Substitutions in a nanobody against an anti-sigma factor antagonist

The target is an anti-sigma factor antagonist from Eubacteriales.

Target sequence: MPVETQLNVKTRDAGGKTLIFDLSGDLTRQGEEEMISSYTLASRRGTIKFIYNFARVGDINSTGIAILIGIISEARKSNNQKIIVCNLNPHYEKVFKMVGLPKYIEIVSEEKQALEDRV

Starting nanobody, numbered sequentially rather than by an antibody scheme: QVQLVESGGGSVQAGGSLRLSCAASGNTSNIYLMGWFRQGPGKEREGVASIFTDDGSAYYTDSVKGRFTISQDNAKNTIYLQMNSLKPEDTAMYFCAGLVQLRRGGGFPSFKYYWGRGTQVTVSS

In silico complex, binder last:
């Protein structure tokens, strides 16, 4: 489609206060409310490990990255929250690295790696 | 609002050097990150180099490491990209970008990217 695809967020409970966020559609300005509300609800309910699955995400623009940075900024206030991103295509993986996200989050290839305990 | 103005683009033979500048104006006090992106013919826009304005930490894409250096002059709200040992594959429109924090206080953190119009860099063999 030449127009933006609405962002949708679905969650899967992985135990151990770990929640997987299955993203679909485009991560752009129109997805801000769903991204922030799903994070906020999970955080309020005690989630400490947040896994964002990008397997079905189409376009990501600079506003979409800024929304994610806002979530990362909020998560860092809690000291015990960890954000992991998986299933980025190679183009967006390079973009995420360029904007400095690995300083604050873990980027892994697949969900299996995100579910593993890491230091 | 923030405005970003690039300069320093041009044409050069392979092996040569260019220095790009990006001056920020407007409400510049909340700029967290500035950087350079580029888009070559028929290609997607890619990041080149970025710098955190508070501590000067710099990041580079692999293809430019050792050849390009990003730096900042915070007194002038300006960043630079020194491009050495230029190759034909470096040919692109180079865009300056700045990440600005918009909302403070009790609300959820909000950020916005601002973009310059770009400056052309052409490297001939």
């Amino acid at each position: 489609m030449p127009v933006e695809t609405q962002l949708n967020v679905k969650t899967r409970d992985a135990g151990g206060k770990t929640l997987i966020f299955d993203l679909s559609g485009d991560l752009t300005r129109q997805g801000e409310e769903e991204m922030i509300s799903s994070y906020t609800l999970a955080s309020r309910r005690g989630t400490i490990k947040f896994i964002y699955n990008f397997a079905r995400v189409g376009d990501i623009n600079s506003t979409g990255i800024a929304i994610l940075i806002g979530i990362i900024s909020e998560a860092r206030k809690s000291n015990n929250q960890k954000i992991i991103v998986c299933n980025l295509n190679p183009h967006y993986e390079k973009v995420f690295k360029m904007v400095g996200l690995p300083k604050y989050i873990e980027i892994v290839s697949e969900e299996k790696q995100a579910l593993e305990d890491r230091v | 609002q923030v405005q970003l103005v690039e300069s320093g683009g041009g044409s050069v033979q392979a092996g040569g050097s260019l220095r790009l500048s990006c001056a920020a104006s407007g409400n510049t006090s909340n700029i967290y990150l500035m950087g350079w992106f580029r888009q070559g013919p028929g290609k997607e826009r890619e990041g080149v180099a970025s710098i955190f304005t508070d501590d000067g930490s710099a990041y580079y894409t692999d293809s430019v490491k050792g050849r390009f250096t990003i730096s900042q002059d915070n007194a002038k709200n300006t960043i630079y990209l020194q491009m050495n040992s230029l190759k034909p594959e470096d040919t692109a429109m180079y865009f300056c970008a700045g990440l600005v924090q918009l909302r403070r206080g009790g609300g959820f953190p909000s950020f916005k990217y601002y973009w310059g119009r770009g400056t052309q860099v052409t490297v001939s063999s």

All structures and outcomes here are computed predictions, not experimental measurements.

Round 1 makes L33W in the binder's CDR1, and the complex is predicted to be far less tight than with the parent sequence. The leucine rests against the target's V99, whereas the tryptophan variant cannot be placed reliably. Possibly there is too little room for an indole. L33 stays.

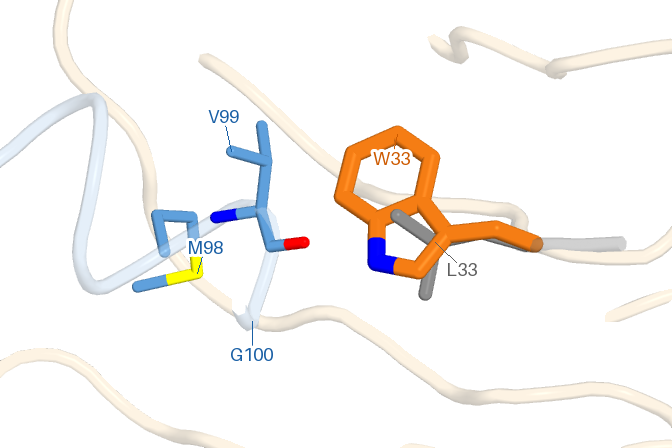
L33W overlaid on the parent's pose near target M98, V99 and G100, with the old side chain in gray, the new one in orange and target residues in blue. Here and below, any dashes link polar atoms that lie close in one sampled model; the text counts only contacts that most of the models share.

Round 2 makes P109L in CDR3, and the predicted consequence is a large loss of binding. The proline lies along a target helix at G70, S73 and E74, and with leucine no dependable binding mode emerges. Proline is compact and restrains the backbone, so it may both fit this surface and help shape the loop. It is retained.

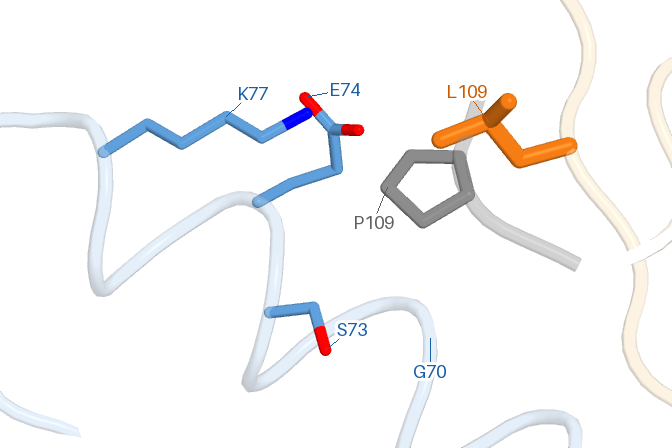
P109L beside target G70, S73, E74 and K77.

In round 3, F52E in CDR2 seems to enhance predicted affinity greatly. The phenylalanine leans on the target's G100, K103 and Y104. Glutamate instead forms a salt bridge with K103 and a hydrogen bond to Y104, although the binder's P109 slips away from target G70. The lysine amine and tyrosine hydroxyl apparently prefer a polar partner to a ring. This variant becomes the parent sequence.

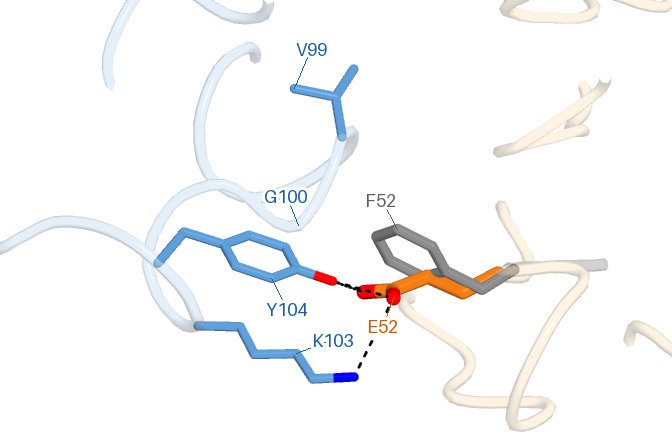
F52E among target V99, G100, K103 and Y104.

Round 4 tries E52P, and the variant shows much poorer predicted binding. Proline only grazes the target's K103, and both the salt bridge and the hydrogen bond disappear. The binder's Y59 also shifts from target G100 to K97. Losing the polar contacts is the likely cost, perhaps compounded by a distorted CDR2 backbone. E52 stays.

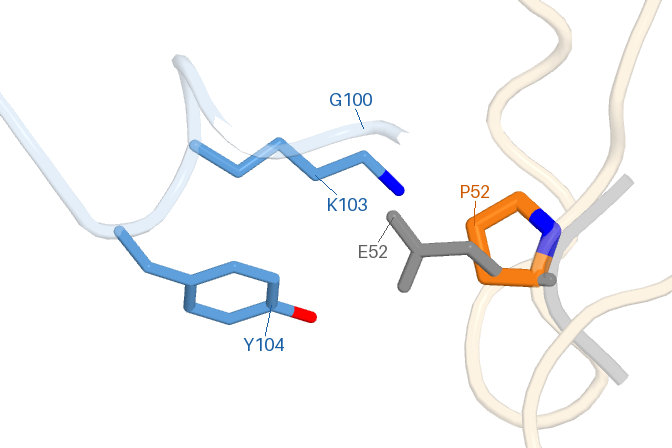
E52P with target G100, K103 and Y104.

With L33E in round 5, the modelled complex is far less tight than the parent's. No trustworthy pose remains to inspect, but a carboxylate would be a poor replacement for leucine against the target's nonpolar V99. Together with the tryptophan result, this suggests a site that needs a hydrophobic side chain of moderate size. Leucine is kept.

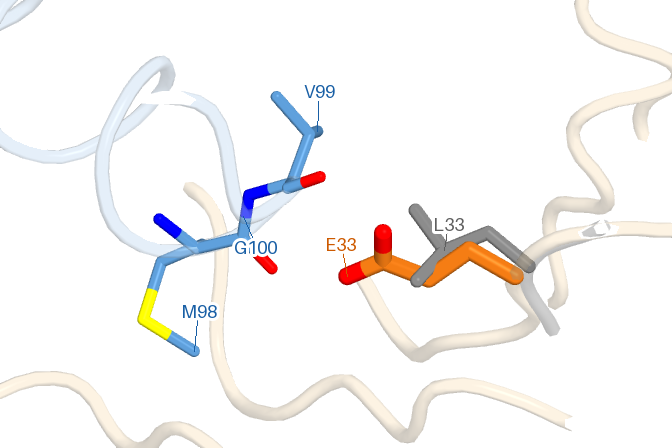
L33E near target M98, V99 and G100.

Round 6 brings F108R in CDR3, and the computed effect on binding is a large loss. The phenylalanine sits between target helices, touching I36, Y39, G70, I71 and E74, while the arginine variant has no well-defined placement. E74 might look like a partner for arginine, but much of this site is nonpolar and probably accommodates a charge badly. F108 remains.

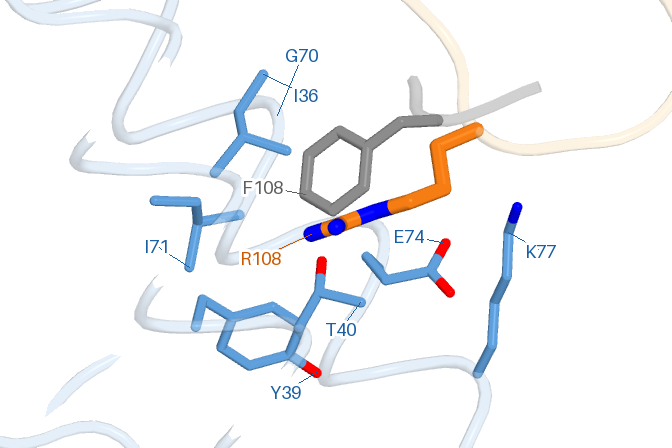
F108R overlaid on the parent's pose among target I36, Y39, T40, G70, I71, E74 and K77.

In round 7, F111L, also in CDR3, appears to diminish predicted affinity sharply. The ring covers A66, I69, G70 and S73 on one face of a target helix, and the leucine variant fails to settle convincingly. Alanine and glycine leave a low, open surface, which a flat ring may cover better than a branched side chain. The parent sequence is unchanged.

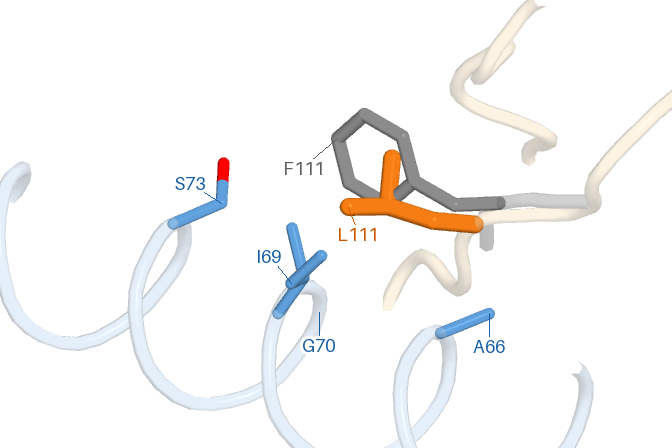
F111L against target A66, I69, G70 and S73.

Round 8 tests F111M, which shows poorer predicted binding. Methionine keeps the target's A66 and I69 but no longer covers G70 or S73. The binder's P109 also loses target S73, and its Y113 loses target I65. A flexible hydrophobic chain seems to do only part of the ring's job, so F111 is kept.

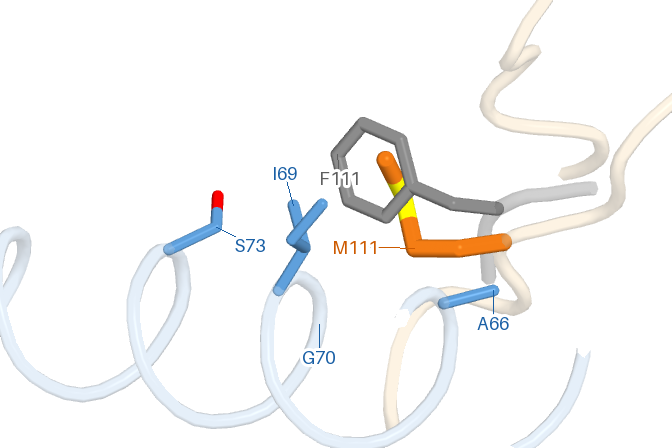
F111M against target A66, I69, G70 and S73.

Round 9 introduces L99R in CDR3, and the complex is expected to be far weaker. The binder's leucine meets the target's I69 in a simple hydrophobic contact, and with arginine the pose becomes uncertain. A long, charged side chain probably fits poorly against that isoleucine. Leucine stays.

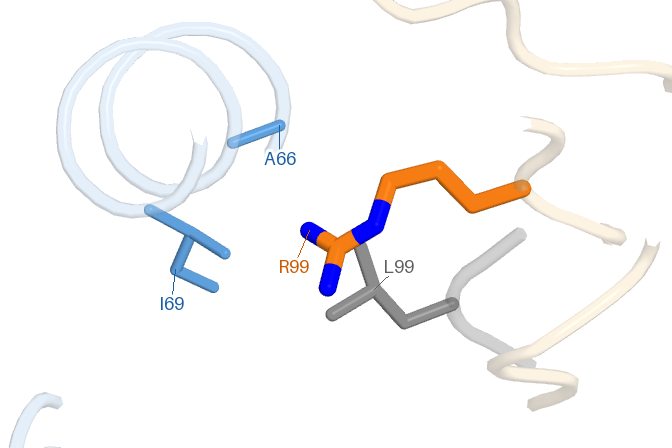
L99R near target A66 and I69.

Round 10 makes S110R in CDR3, and the predicted result is a gain in binding. The serine has no persistent contact with the target, whereas arginine reaches the target's E32 and E33 and forms salt bridges with them. The binder's P109 also regains target G70. Here the charge has acidic partners and sacrifices no existing contact, which plausibly explains the gain. S110R joins F52E in the parent sequence.

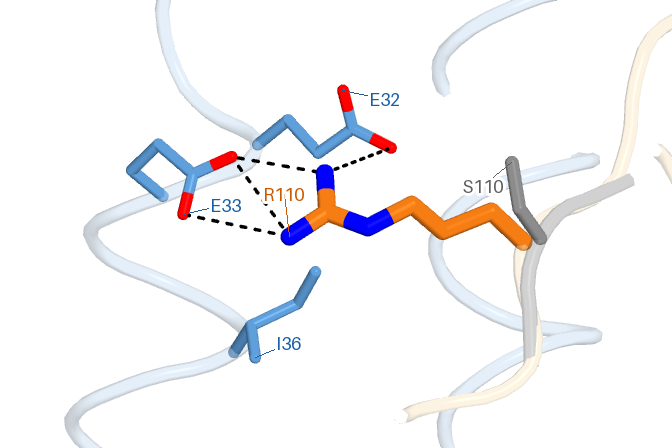
S110R with target E32, E33 and I36.

In round 11, F111I seems to reduce predicted affinity substantially. Like methionine, isoleucine touches the target's A66 and I69 but leaves G70 and S73 uncovered. The binder's Y32 picks up target I69 as its L99 lets go, its P109 loses target S73, and its E52 no longer lies against target Y104. Leucine, methionine and isoleucine all fall short, pointing to the ring's shape rather than hydrophobicity alone. F111 stays.

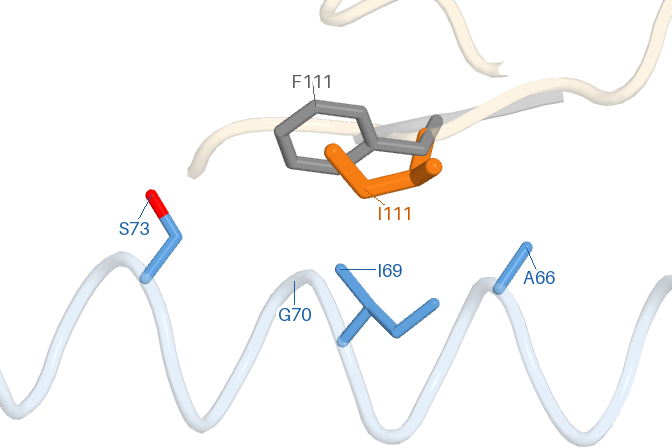
F111I against target A66, I69, G70 and S73.

The P109R variant of round 12 shows weaker predicted binding. Proline's contacts with the target's G70, S73 and E74 are gone, and the arginine ends up near the target's K77, another positive charge. Repulsion may contribute, but uncharged leucine also loses here, so the shared cause is more likely the removal of proline's fit or rigidity. P109 is retained.

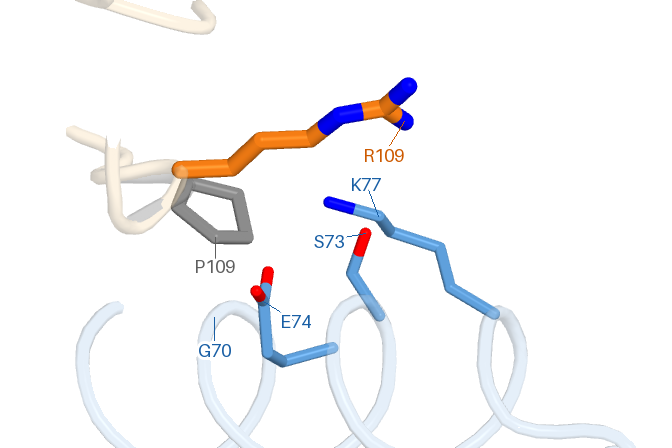
P109R beside target G70, S73, E74 and K77.

With F108Y in round 13, the complex is predicted to be less tight than the parent's. Tyrosine keeps the target's I36, G70, I71 and E74 and adds a hydrogen bond to the I71 backbone. However, it loses target Y39, and the binder's P109 comes off target G70. The hydroxyl may nudge the ring out of its seat at a cost the new bond does not repay. Phenylalanine stays.

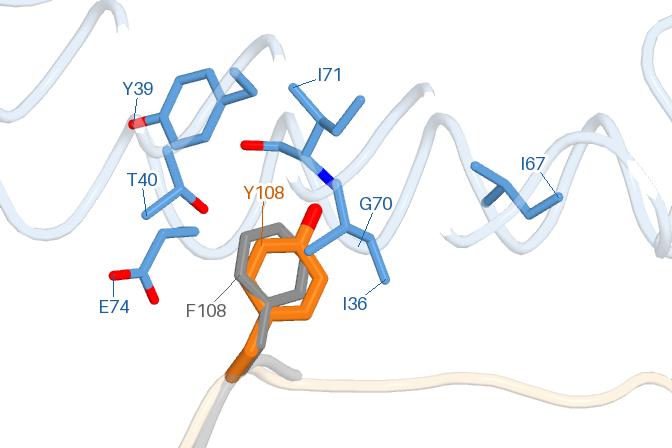
F108Y among target I36, Y39, T40, I67, G70, I71 and E74.

Round 14 makes E52D, and the computed consequence is a loss of binding. Aspartate preserves the salt bridge with target K103 and the hydrogen bond to target Y104, but not glutamate's close packing against that tyrosine. The binder's S57 loses its hydrogen bond to K103 and its Y113 loses target I65, while framework F37 gains target M98. The shorter side chain may force small adjustments across the interface. E52 is kept.

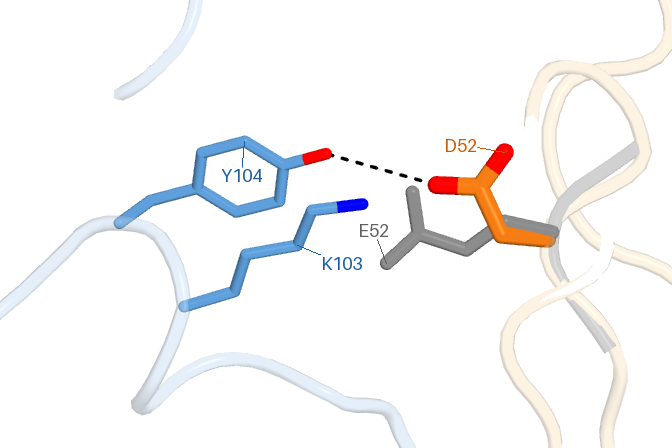
E52D with target K103 and Y104.

In round 15, E52Q seems to leave predicted affinity about intact. Glutamine hydrogen-bonds to the target's K103 and Y104, without the salt bridge or the packing against Y104. The binder's Y59 gains target V99, and its Y113 loses target I65. Since glutamine roughly matches glutamate and aspartate does not, reach and hydrogen bonding appear to matter more than charge. With no clear gain, the parent sequence keeps E52.

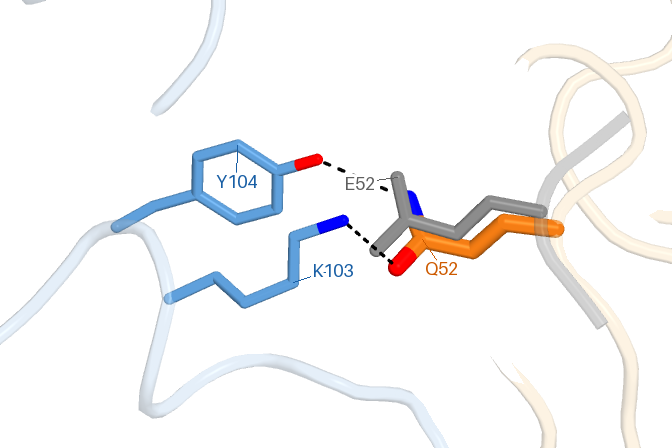
E52Q with target K103 and Y104.

Round 16 tries Y113F in CDR3, and the variant shows better predicted binding. The tyrosine touches the target's S62 and I65. Phenylalanine keeps both and extends to target I69 and V99, although the binder's E52 gives up its packing against target Y104. Without the hydroxyl, the ring can presumably settle further into this hydrophobic patch. The substitution is carried forward.

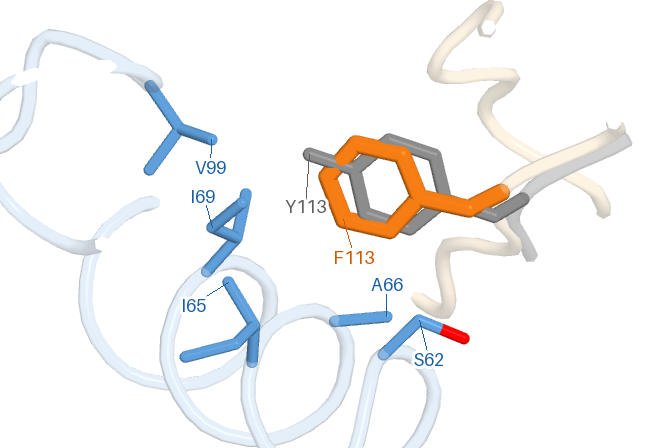
Y113F among target S62, I65, A66, I69 and V99.

The best design of the run is therefore F52E/S110R/Y113F. It is predicted to bind far better than the starting nanobody, and its interface is modelled with confidence.

Final sequence: QVQLVESGGGSVQAGGSLRLSCAASGNTSNIYLMGWFRQGPGKEREGVASIETDDGSAYYTDSVKGRFTISQDNAKNTIYLQMNSLKPEDTAMYFCAGLVQLRRGGGFPRFKFYWGRGTQVTVSS

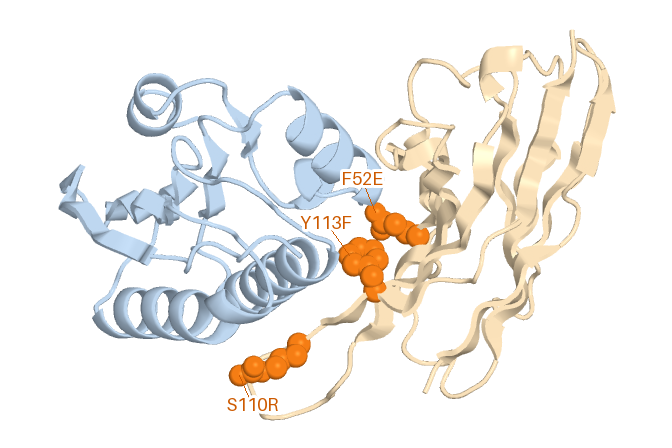
The whole final complex, with the target in pale blue, the binder in pale orange and the side chains that differ from the start as orange spheres.

The predictions favor a binder that covers this target's helical surface with closely fitting nonpolar side chains, mostly from CDR3. Phenylalanine is preferred at binder position 108, between target I36, Y39 and I71; at 111, across target A66, I69, G70 and S73; and at 113, against target I65, I69 and V99. The binder's P109 suits the helix face around target G70, S73 and E74, while its L33 and L99 suit target V99 and I69, respectively.

Polar side chains are favored where the target offers polar partners. Binder position 52 does best with the reach of glutamate or glutamine toward target K103 and Y104. Arginine at 110 pairs with target E32 and, in the final model, also lies against I36. The binder's D55 salt bridge to target K103, its S50 hydrogen bond to the target's M98 backbone and its Y59 contact with target G100 are present in both the starting and final models, but those positions are untested.

The predictions argue against charges at binder positions 33, 99, 108 and 109, extra bulk at 33, and giving up proline at 109. They also disfavor an aliphatic chain at 111, a ring hydroxyl at 108 or 113, and a short or nonpolar residue at 52. An added hydrogen bond or a conserved charge does not seem to be enough when the surrounding fit suffers.